Side-chain requirements of a nanobody against a HIT family protein

The site considered here, on a HIT family protein from Actinomycetes, poses a problem of mixed chemistry. Much of it is loop, where backbone groups and polar side chains lie beside a few hydrophobic residues. A binder must cover the nonpolar surface while replacing the hydrogen bonds that the polar groups otherwise make with water. All structures and binding outcomes described here come from computation, not measurement.

Target sequence: MTTSFTMSSQRLGAAPAPCTFCRIVRSDAEDVRDFGTMVAFLDAYPVSQGHFLVVPKRHLADYFELSVTELGDSNRALRDLRANLLKTDSSITGFNVGVNCGVAAGQTVEHAHIHLIPRRQGDTPNPRGGVRGVIPARMSY

Starting nanobody (VHH, 115 residues): QVQLQESGGGLVQAGGSLRLSCAASGSVSSKYSLTWYRQAPGKQREWVATMFRDGRLKYASSVEGRFTLSRDNAKNTVYLQMNSLKPEDTAVYYCNLQQKLKMYWGQGTQVTVSS

Structure prediction before any mutation:
């Protein structure tokens, strides 16, 4: 199931299971936070405590196809989540924000999702490099 | 629904030890993460330690080397062994269980470390 393909006319998701994120978006669960064209919810496989995903309500795979409105709503969601996390957990001293775009970058769910990952002093031995660690051998500089 | 019961708190002298327990009951899956938080009077709640669903353990720098997570899978119970306790460790300790998108909280257990 993919409606994001901009290449050949191959049928998107010829026999896909329903999109998990679409199901979450349509749920009435109290743990899904509404931000207009975007929603936010906890990652089921968190990197750190308080790891959120920010996800468009419409189904599309490619972060780079988000509308201006969706980008604005995502920015509001990220800022609101960050503020709440900092208010309720004094151990948080930083964040990584990122998106896996495409299989080569590790995207496994074909519904765009932005990661908000809280970071804490000492949670990794050598945090210098940050997102450069997407290729672990090239993280250090 | 999941219910969490913390136990094992109490009054202890500095340098002493306590073992906290967080017992989970109800619709508990085999794939959850469990986190200890603490909140001292007049302070914000702070993260202490997490056992992630894949078994990895992470600790706040203020407790690393002194506190240890472990679990008993048969009892759906996670333990926080707290050694070399300091007056700064005085707080209400809460366990939090995340399974899928849902978080559940215990009611907390008081730990008081006297100098």
């Amino acid at each position: 199931m993919t409606t994001s393909f901009t290449m050949s006319s191959q049928r998107l998701g010829a026999a896909p299971a329903p999109c998990t994120f679409c199901r979450i978006v349509r749920s009435d669960a109290e743990d899904v936070r509404d931000f207009g064209t975007m929603v936010a919810f906890l990652d089921a496989y968190p990197v750190s405590q308080g790891h959120f995903l920010v996800v468009p309500k419409r189904h599309l795979a490619d972060y780079f196809e988000l509308s201006v409105t969706e980008l604005g709503d995502s920015n509001r969601a990220l800022r609101d989540l960050r503020a709440n996390l900092l208010k309720t957990d004094s151990s948080i001293t930083g964040f990584n924000v990122g998106v896996n775009c495409g299989v080569a970058a590790g995207q496994t769910v074909e519904h765009a999702h932005i990661h908000l990952i809280p970071r804490r002093q000492g949670d990794t031995p050598n945090p210098r490099g940050g997102v450069r660690g997407v290729i672990p051998a090239r993280m250090s500089y | 629904q999941v219910q969490l019961q913390e136990s094992g708190g109490g009054l202890v002298q500095a340098g002493g030890s306590l073992r906290l327990s967080c017992a989970a009951s109800g619709s508990v899956s085999s794939k959850y993460s469990l986190t200890w938080y603490r909140q001292a009077p007049g302070k914000q709640r702070e993260w202490v330690a997490t056992m992630f669903r894949d078994g990895r353990l992470k600790y706040a720098s203020s407790v690393e080397g002194r506190f240890t997570l472990s679990r008993d899978n048969a009892k759906n119970t996670v333990y926080l062994q707290m050694n070399s306790l300091k007056p700064e460790d005085t707080a209400v300790y809460y366990c939090n269980l995340q399974q899928k998108l849902k978080m559940y909280w215990g009611q907390g257990t008081q730990v008081t470390v006297s100098s």

Numbering is sequential along each chain and follows no antibody scheme. The nanobody's CDR2 lies along the target loop around Pro46, its CDR3 meets the target's Ile24, Phe41 and Leu42, and its framework reaches the target's Gln49 and Leu86 to Ser90. Each round makes replacements in the working design, the best nanobody so far.

1. The T50N/R53L variant shows greatly reduced predicted binding. In CDR2, Thr50 only grazes the target's Gln49, whereas Arg53 hydrogen-bonds to the backbone of the target's Ala44 and rests against its Tyr45. The variant has no reliable pose. Leucine cannot supply that side-chain hydrogen bond, a plausible cost, although Asn50 may also contribute.

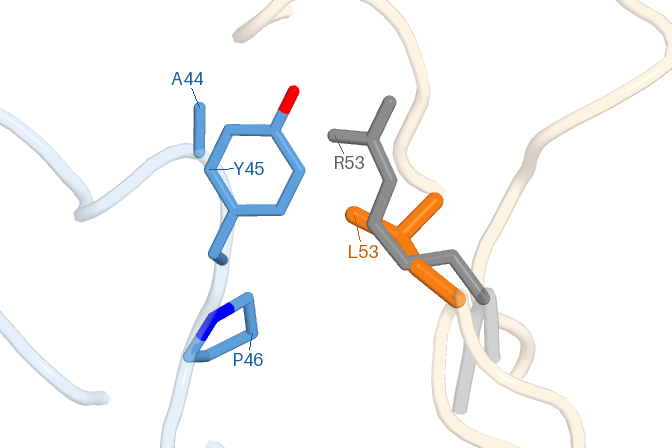
R53L near target Ala44, Tyr45 and Pro46, with the variant laid onto the earlier pose, the old side chain gray, the new one orange and target residues blue. The close-ups each come from a single predicted structure, whose polar contacts are dashed; the discussion ignores those that don't recur across predictions.

2. R53Q/L101V merits a look, as it improves predicted binding. The binder's Gln53 keeps both contacts of the arginine, suggesting that they need no positive charge. In CDR3, the shorter Val101 stays on the target's Phe41 but no longer reaches its Ile24. Other contacts also go, including the salt bridge from binder Lys102 to target Glu30, so the contacts do not explain the gain. This variant becomes the working design.

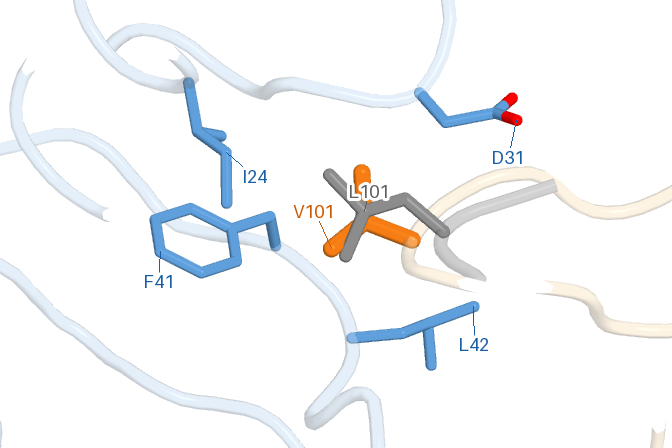
L101V with target Ile24, Asp31, Phe41 and Leu42.

3. The variant assessed next is F52L/K100R, and its predicted binding is far weaker than that of the working design. Phe52 in CDR2 lies against the target's Pro46 and Ser48, while Lys100 in CDR3 scarcely meets its Asp43 and Ala44. No dependable pose emerges. Aromatic rings stack well on proline, so losing the ring is a likely but unproven cause.

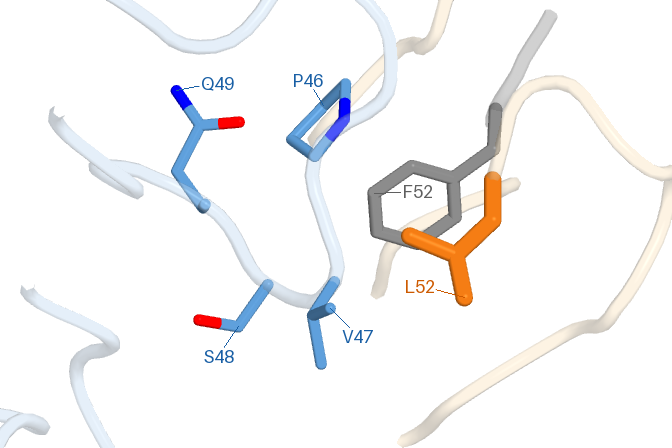
F52L with target Pro46, Val47, Ser48 and Gln49.

4. There is reason to expect that F52L/M103R makes binding much weaker. The ring on the target's Pro46 is again removed, and so is Met103 in CDR3, which packs against the target's Leu42 and bonds through its own backbone to the target's Asp31. The model cannot place this variant with confidence. Either change could be responsible, since both alter nonpolar contacts.

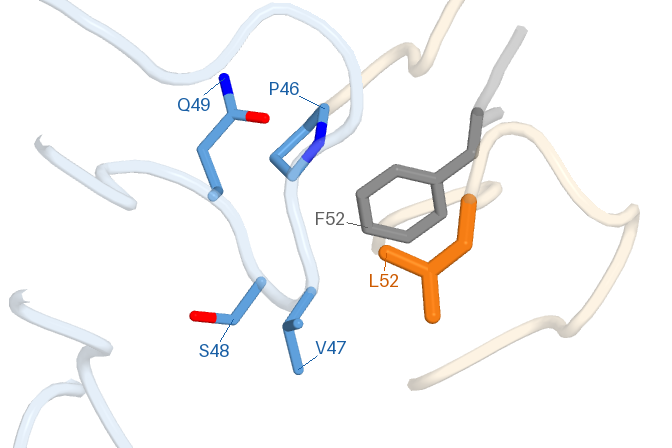
F52L beside the target segment from Pro46 to Gln49.

5. Following F52Y/Q53P, the nanobody is predicted to bind far more weakly. Its Tyr52 preserves the packing on target Pro46 and Ser48 and adds a hydrogen bond to the backbone of target Gln49. Its Pro53 still touches target Tyr45 but loses the bond to target Ala44. Proline has no donor and restricts the backbone, making it the more probable culprit.

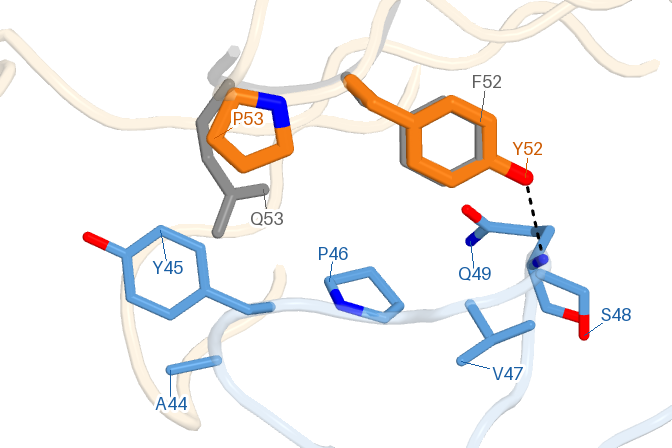
F52Y/Q53P along target residues Ala44 to Gln49.

6. Against the working design, T35N/F52S/K100R loses on predicted affinity. In CDR1, Thr35 both packs against and hydrogen-bonds to the target's Gln49, which Asn35 only brushes. The binder's Ser52 keeps no lasting contact. Its Arg100 gains a salt bridge to target Asp31, packing on target Ile24 and Phe41, and a backbone bond to target Leu42. However, the pose shifts and binder Gln53 loses its bond to target Ala44, so the gains apparently fail to repay the losses.

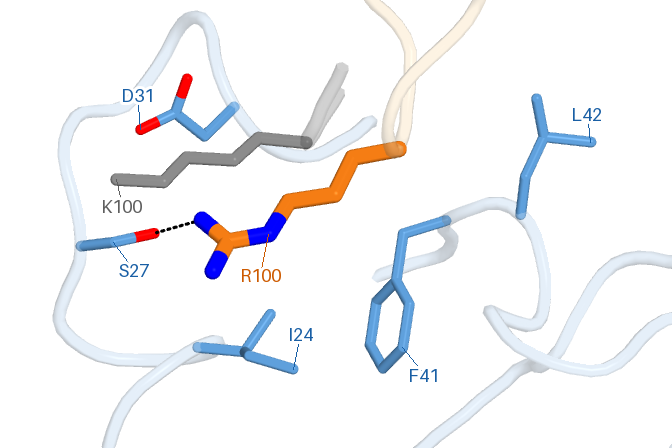
K100R with target Ile24, Ser27, Asp31, Phe41 and Leu42, the old binder laid onto the new pose.

7. The T35N/V101K variant shows sharply reduced predicted binding and has no trustworthy pose. It replaces the threonine that engages the target's Gln49 and puts a charge where valine touches the target's Phe41. Lysine probably suits that hydrophobic patch poorly, but its effect is not isolated.

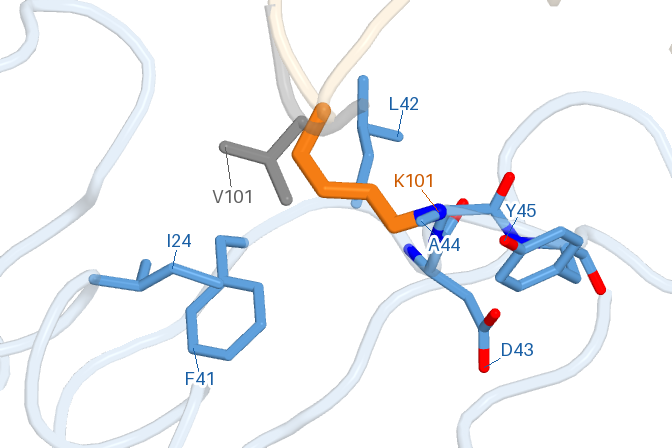
V101K with target Ile24 and Phe41 to Tyr45, the variant laid onto the earlier pose.

8. F52Q/K100G/K102R merits a look, as it impairs predicted binding. The binder's Gln52 trades packing on target Pro46 and Ser48 for a hydrogen bond to the Pro46 backbone. In CDR3, Gly100 makes no stable contact, and Arg102 packs on target Ala29, which the lysine only skimmed. A polar bond may be a poor substitute for the ring, though glycine could also loosen CDR3.

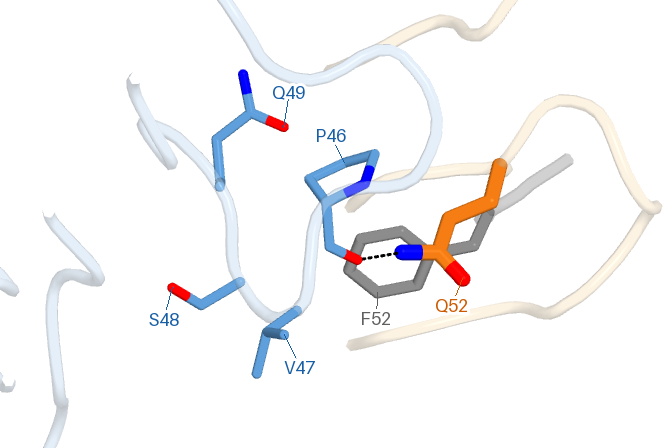
F52Q with target Pro46, Val47, Ser48 and Gln49.

9. The variant assessed here is Q98E, whose predicted binding is far weaker than that of the working design. Gln98 in CDR3 packs on the target's Leu42 and hydrogen-bonds to the backbone of its Asp43. Glutamate has nearly the same shape, yet no reliable pose is found. The likely explanation for this single replacement is that it removes an amide donor and brings negative charge close to an aspartate.

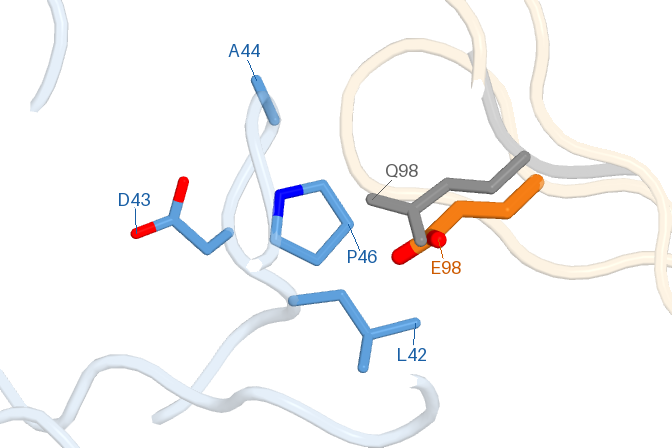
Q98E with target Leu42, Asp43, Ala44 and Pro46.

10. There is reason to expect that T35S/Q98G/M103H weakens binding greatly. The binder loses a methyl group beside target Gln49, the amide that bonds to target Asp43, and the methionine on target Leu42. The pose is left undetermined. The damage is consistent with a need for Gln98, but cannot be divided among the three changes.

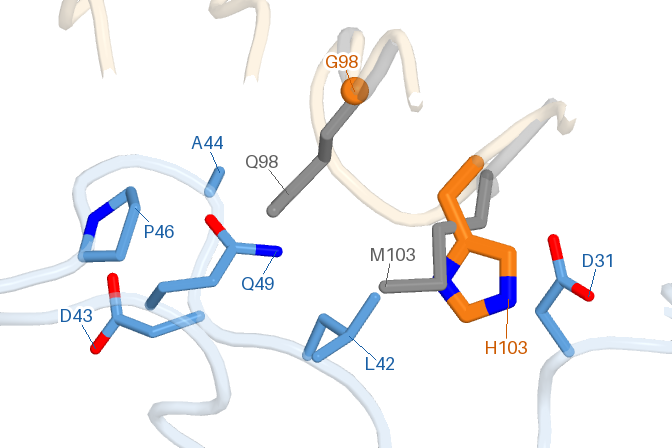
M103H/Q98G with target Asp31, Leu42, Asp43, Ala44, Pro46 and Gln49, the variant laid onto the earlier pose.

11. Following M103R alone, the nanobody is expected to bind much more weakly. The pose shifts, and the arginine abandons the target's Leu42 and Asp31 for a hydrogen bond to its Gln49 and a salt bridge to its Asp89, close to the like charge of its Arg120. Binder Gln44 loses its bonds to the backbone of target Leu86 and Lys87. Methionine thus appears to help hold the original pose, and this replacement could by itself account for round 4.

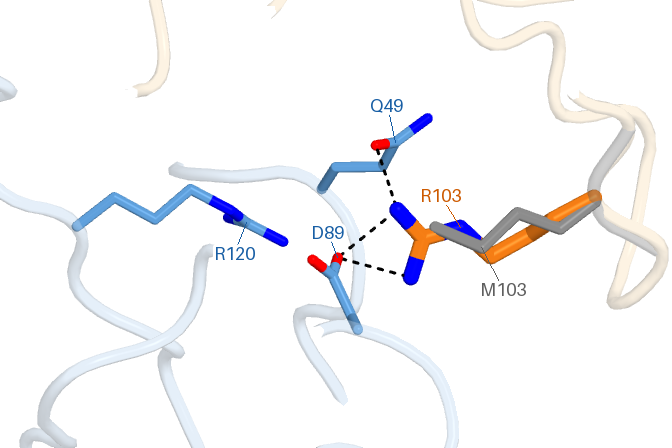
M103R with target Gln49, Asp89 and Arg120, the old binder laid onto the new pose.

12. Against the working design, Q98L/V101W/K102F loses heavily on predicted affinity. The binder's Leu98 packs on target Leu42 and Gln49 but cannot bond to target Asp43, and its Phe102 finds no consistent partner. In a shifted pose, its Trp101 leaves target Phe41 for other target residues, including Val32, Arg33 and Leu81. Added hydrophobic bulk seems not to compensate for disturbing the original fit.

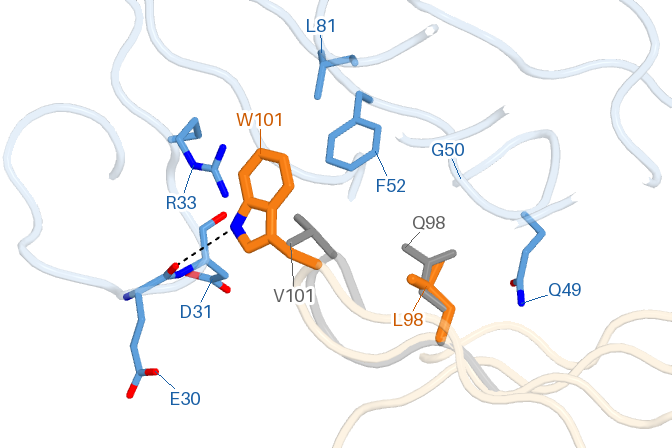
V101W/Q98L with target Glu30, Asp31, Arg33, Gln49, Gly50, Phe52 and Leu81, the old binder laid onto the new pose.

13. The S33V variant shows improved predicted binding. Ser33 in CDR1 has no persistent contact, whereas valine packs against the target's Pro46, and binder Phe52 regains contact with target Val47. The gain belongs to this one replacement and probably reflects fuller burial of the proline. Val33 enters the working design.

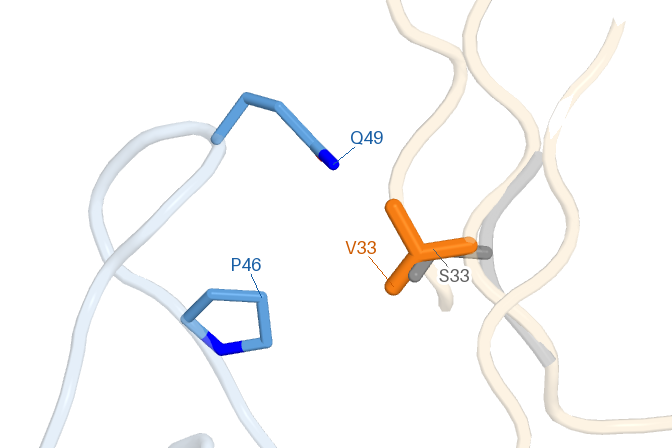
S33V with target Pro46 and Gln49.

14. T35A/F52Y/V101I merits a look, as it strengthens predicted binding. The binder's Ala35 still packs on target Gln49, and although its hydrogen bond is gone, binder Thr50 now makes one to that residue. Its Tyr52 stays on target Pro46, giving up Val47 and Ser48 while bonding to the Gln49 backbone. Its Ile101 spans both Ile24 and Phe41 of the target. No single change can be credited, but tyrosine is evidently tolerated, which points further to proline in round 5. All three are carried forward.

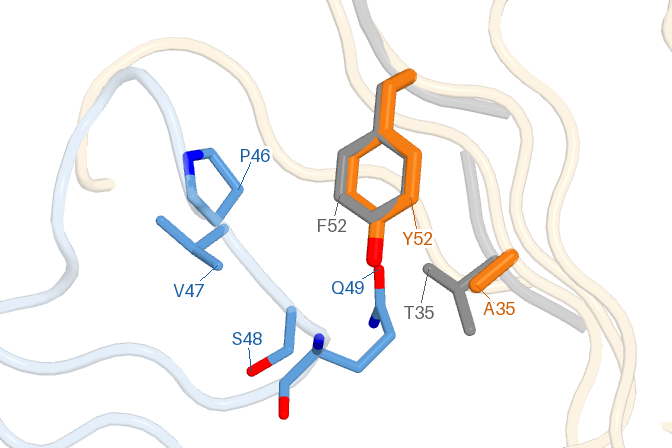
F52Y/T35A with target Pro46, Val47, Ser48 and Gln49.

15. The variant assessed here is A35T/Q53P/I101L, and its predicted binding falls far below that of the working design. No credible pose is obtained. The binder's Thr35 and Leu101 both served in the starting design, facing the target's Gln49 and its Ile24 and Phe41, respectively. Suspicion therefore rests again on Pro53, which cannot keep the bond to target Ala44.

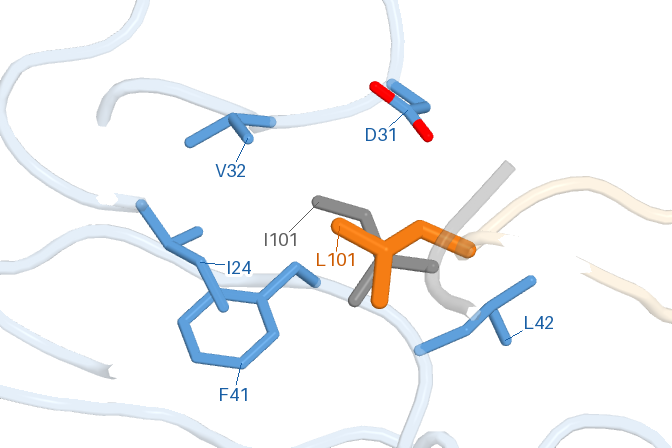
I101L with target Ile24, Asp31, Val32, Phe41 and Leu42.

The best design overall is that of round 14, which carries S33V/T35A/F52Y/R53Q/L101I relative to the start. Its predicted binding is far better than that of the starting nanobody, and its interface is modelled with confidence.

Final sequence: QVQLQESGGGLVQAGGSLRLSCAASGSVSSKYVLAWYRQAPGKQREWVATMYQDGRLKYASSVEGRFTLSRDNAKNTVYLQMNSLKPEDTAVYYCNLQQKIKMYWGQGTQVTVSS

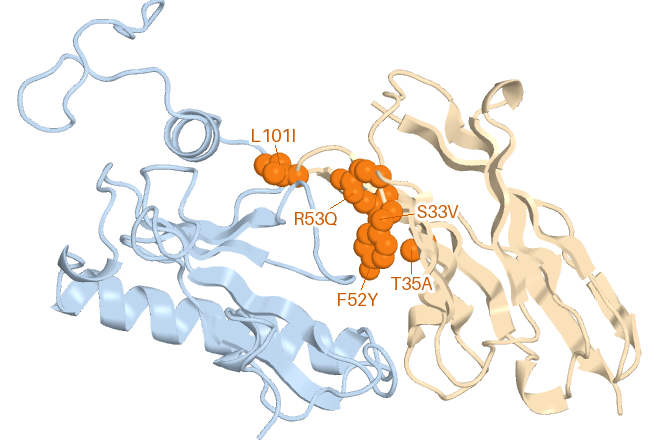
The whole final complex, with the target pale blue, the binder pale orange and side chains that differ from the start as orange spheres.

The predictions favor a binder that covers the target's Pro46 with valine at position 33 and an aromatic ring at 52. They favor neutral hydrogen-bond donors, glutamines at 53 and 98, for the target backbone at Ala44 and Asp43. The target's hydrophobic patch is best served by a moderate aliphatic side chain at 101, against Ile24 and Phe41, and methionine at 103, against Leu42. Target Gln49 is enclosed by the binder's small residue at 35 and by its Tyr37, Trp47 and Thr50. Framework Gln44 and Arg45 bond to the target backbone between Leu86 and Ser90, though neither was varied.

The clearest things to avoid in the binder are glutamate at 98 and arginine at 103. Proline at 53, asparagine at 35, loss of the ring at 52, and lysine or tryptophan at 101 also appear unfavorable, although they were tested only in combination. New salt bridges that come with a displaced pose bring no predicted benefit here.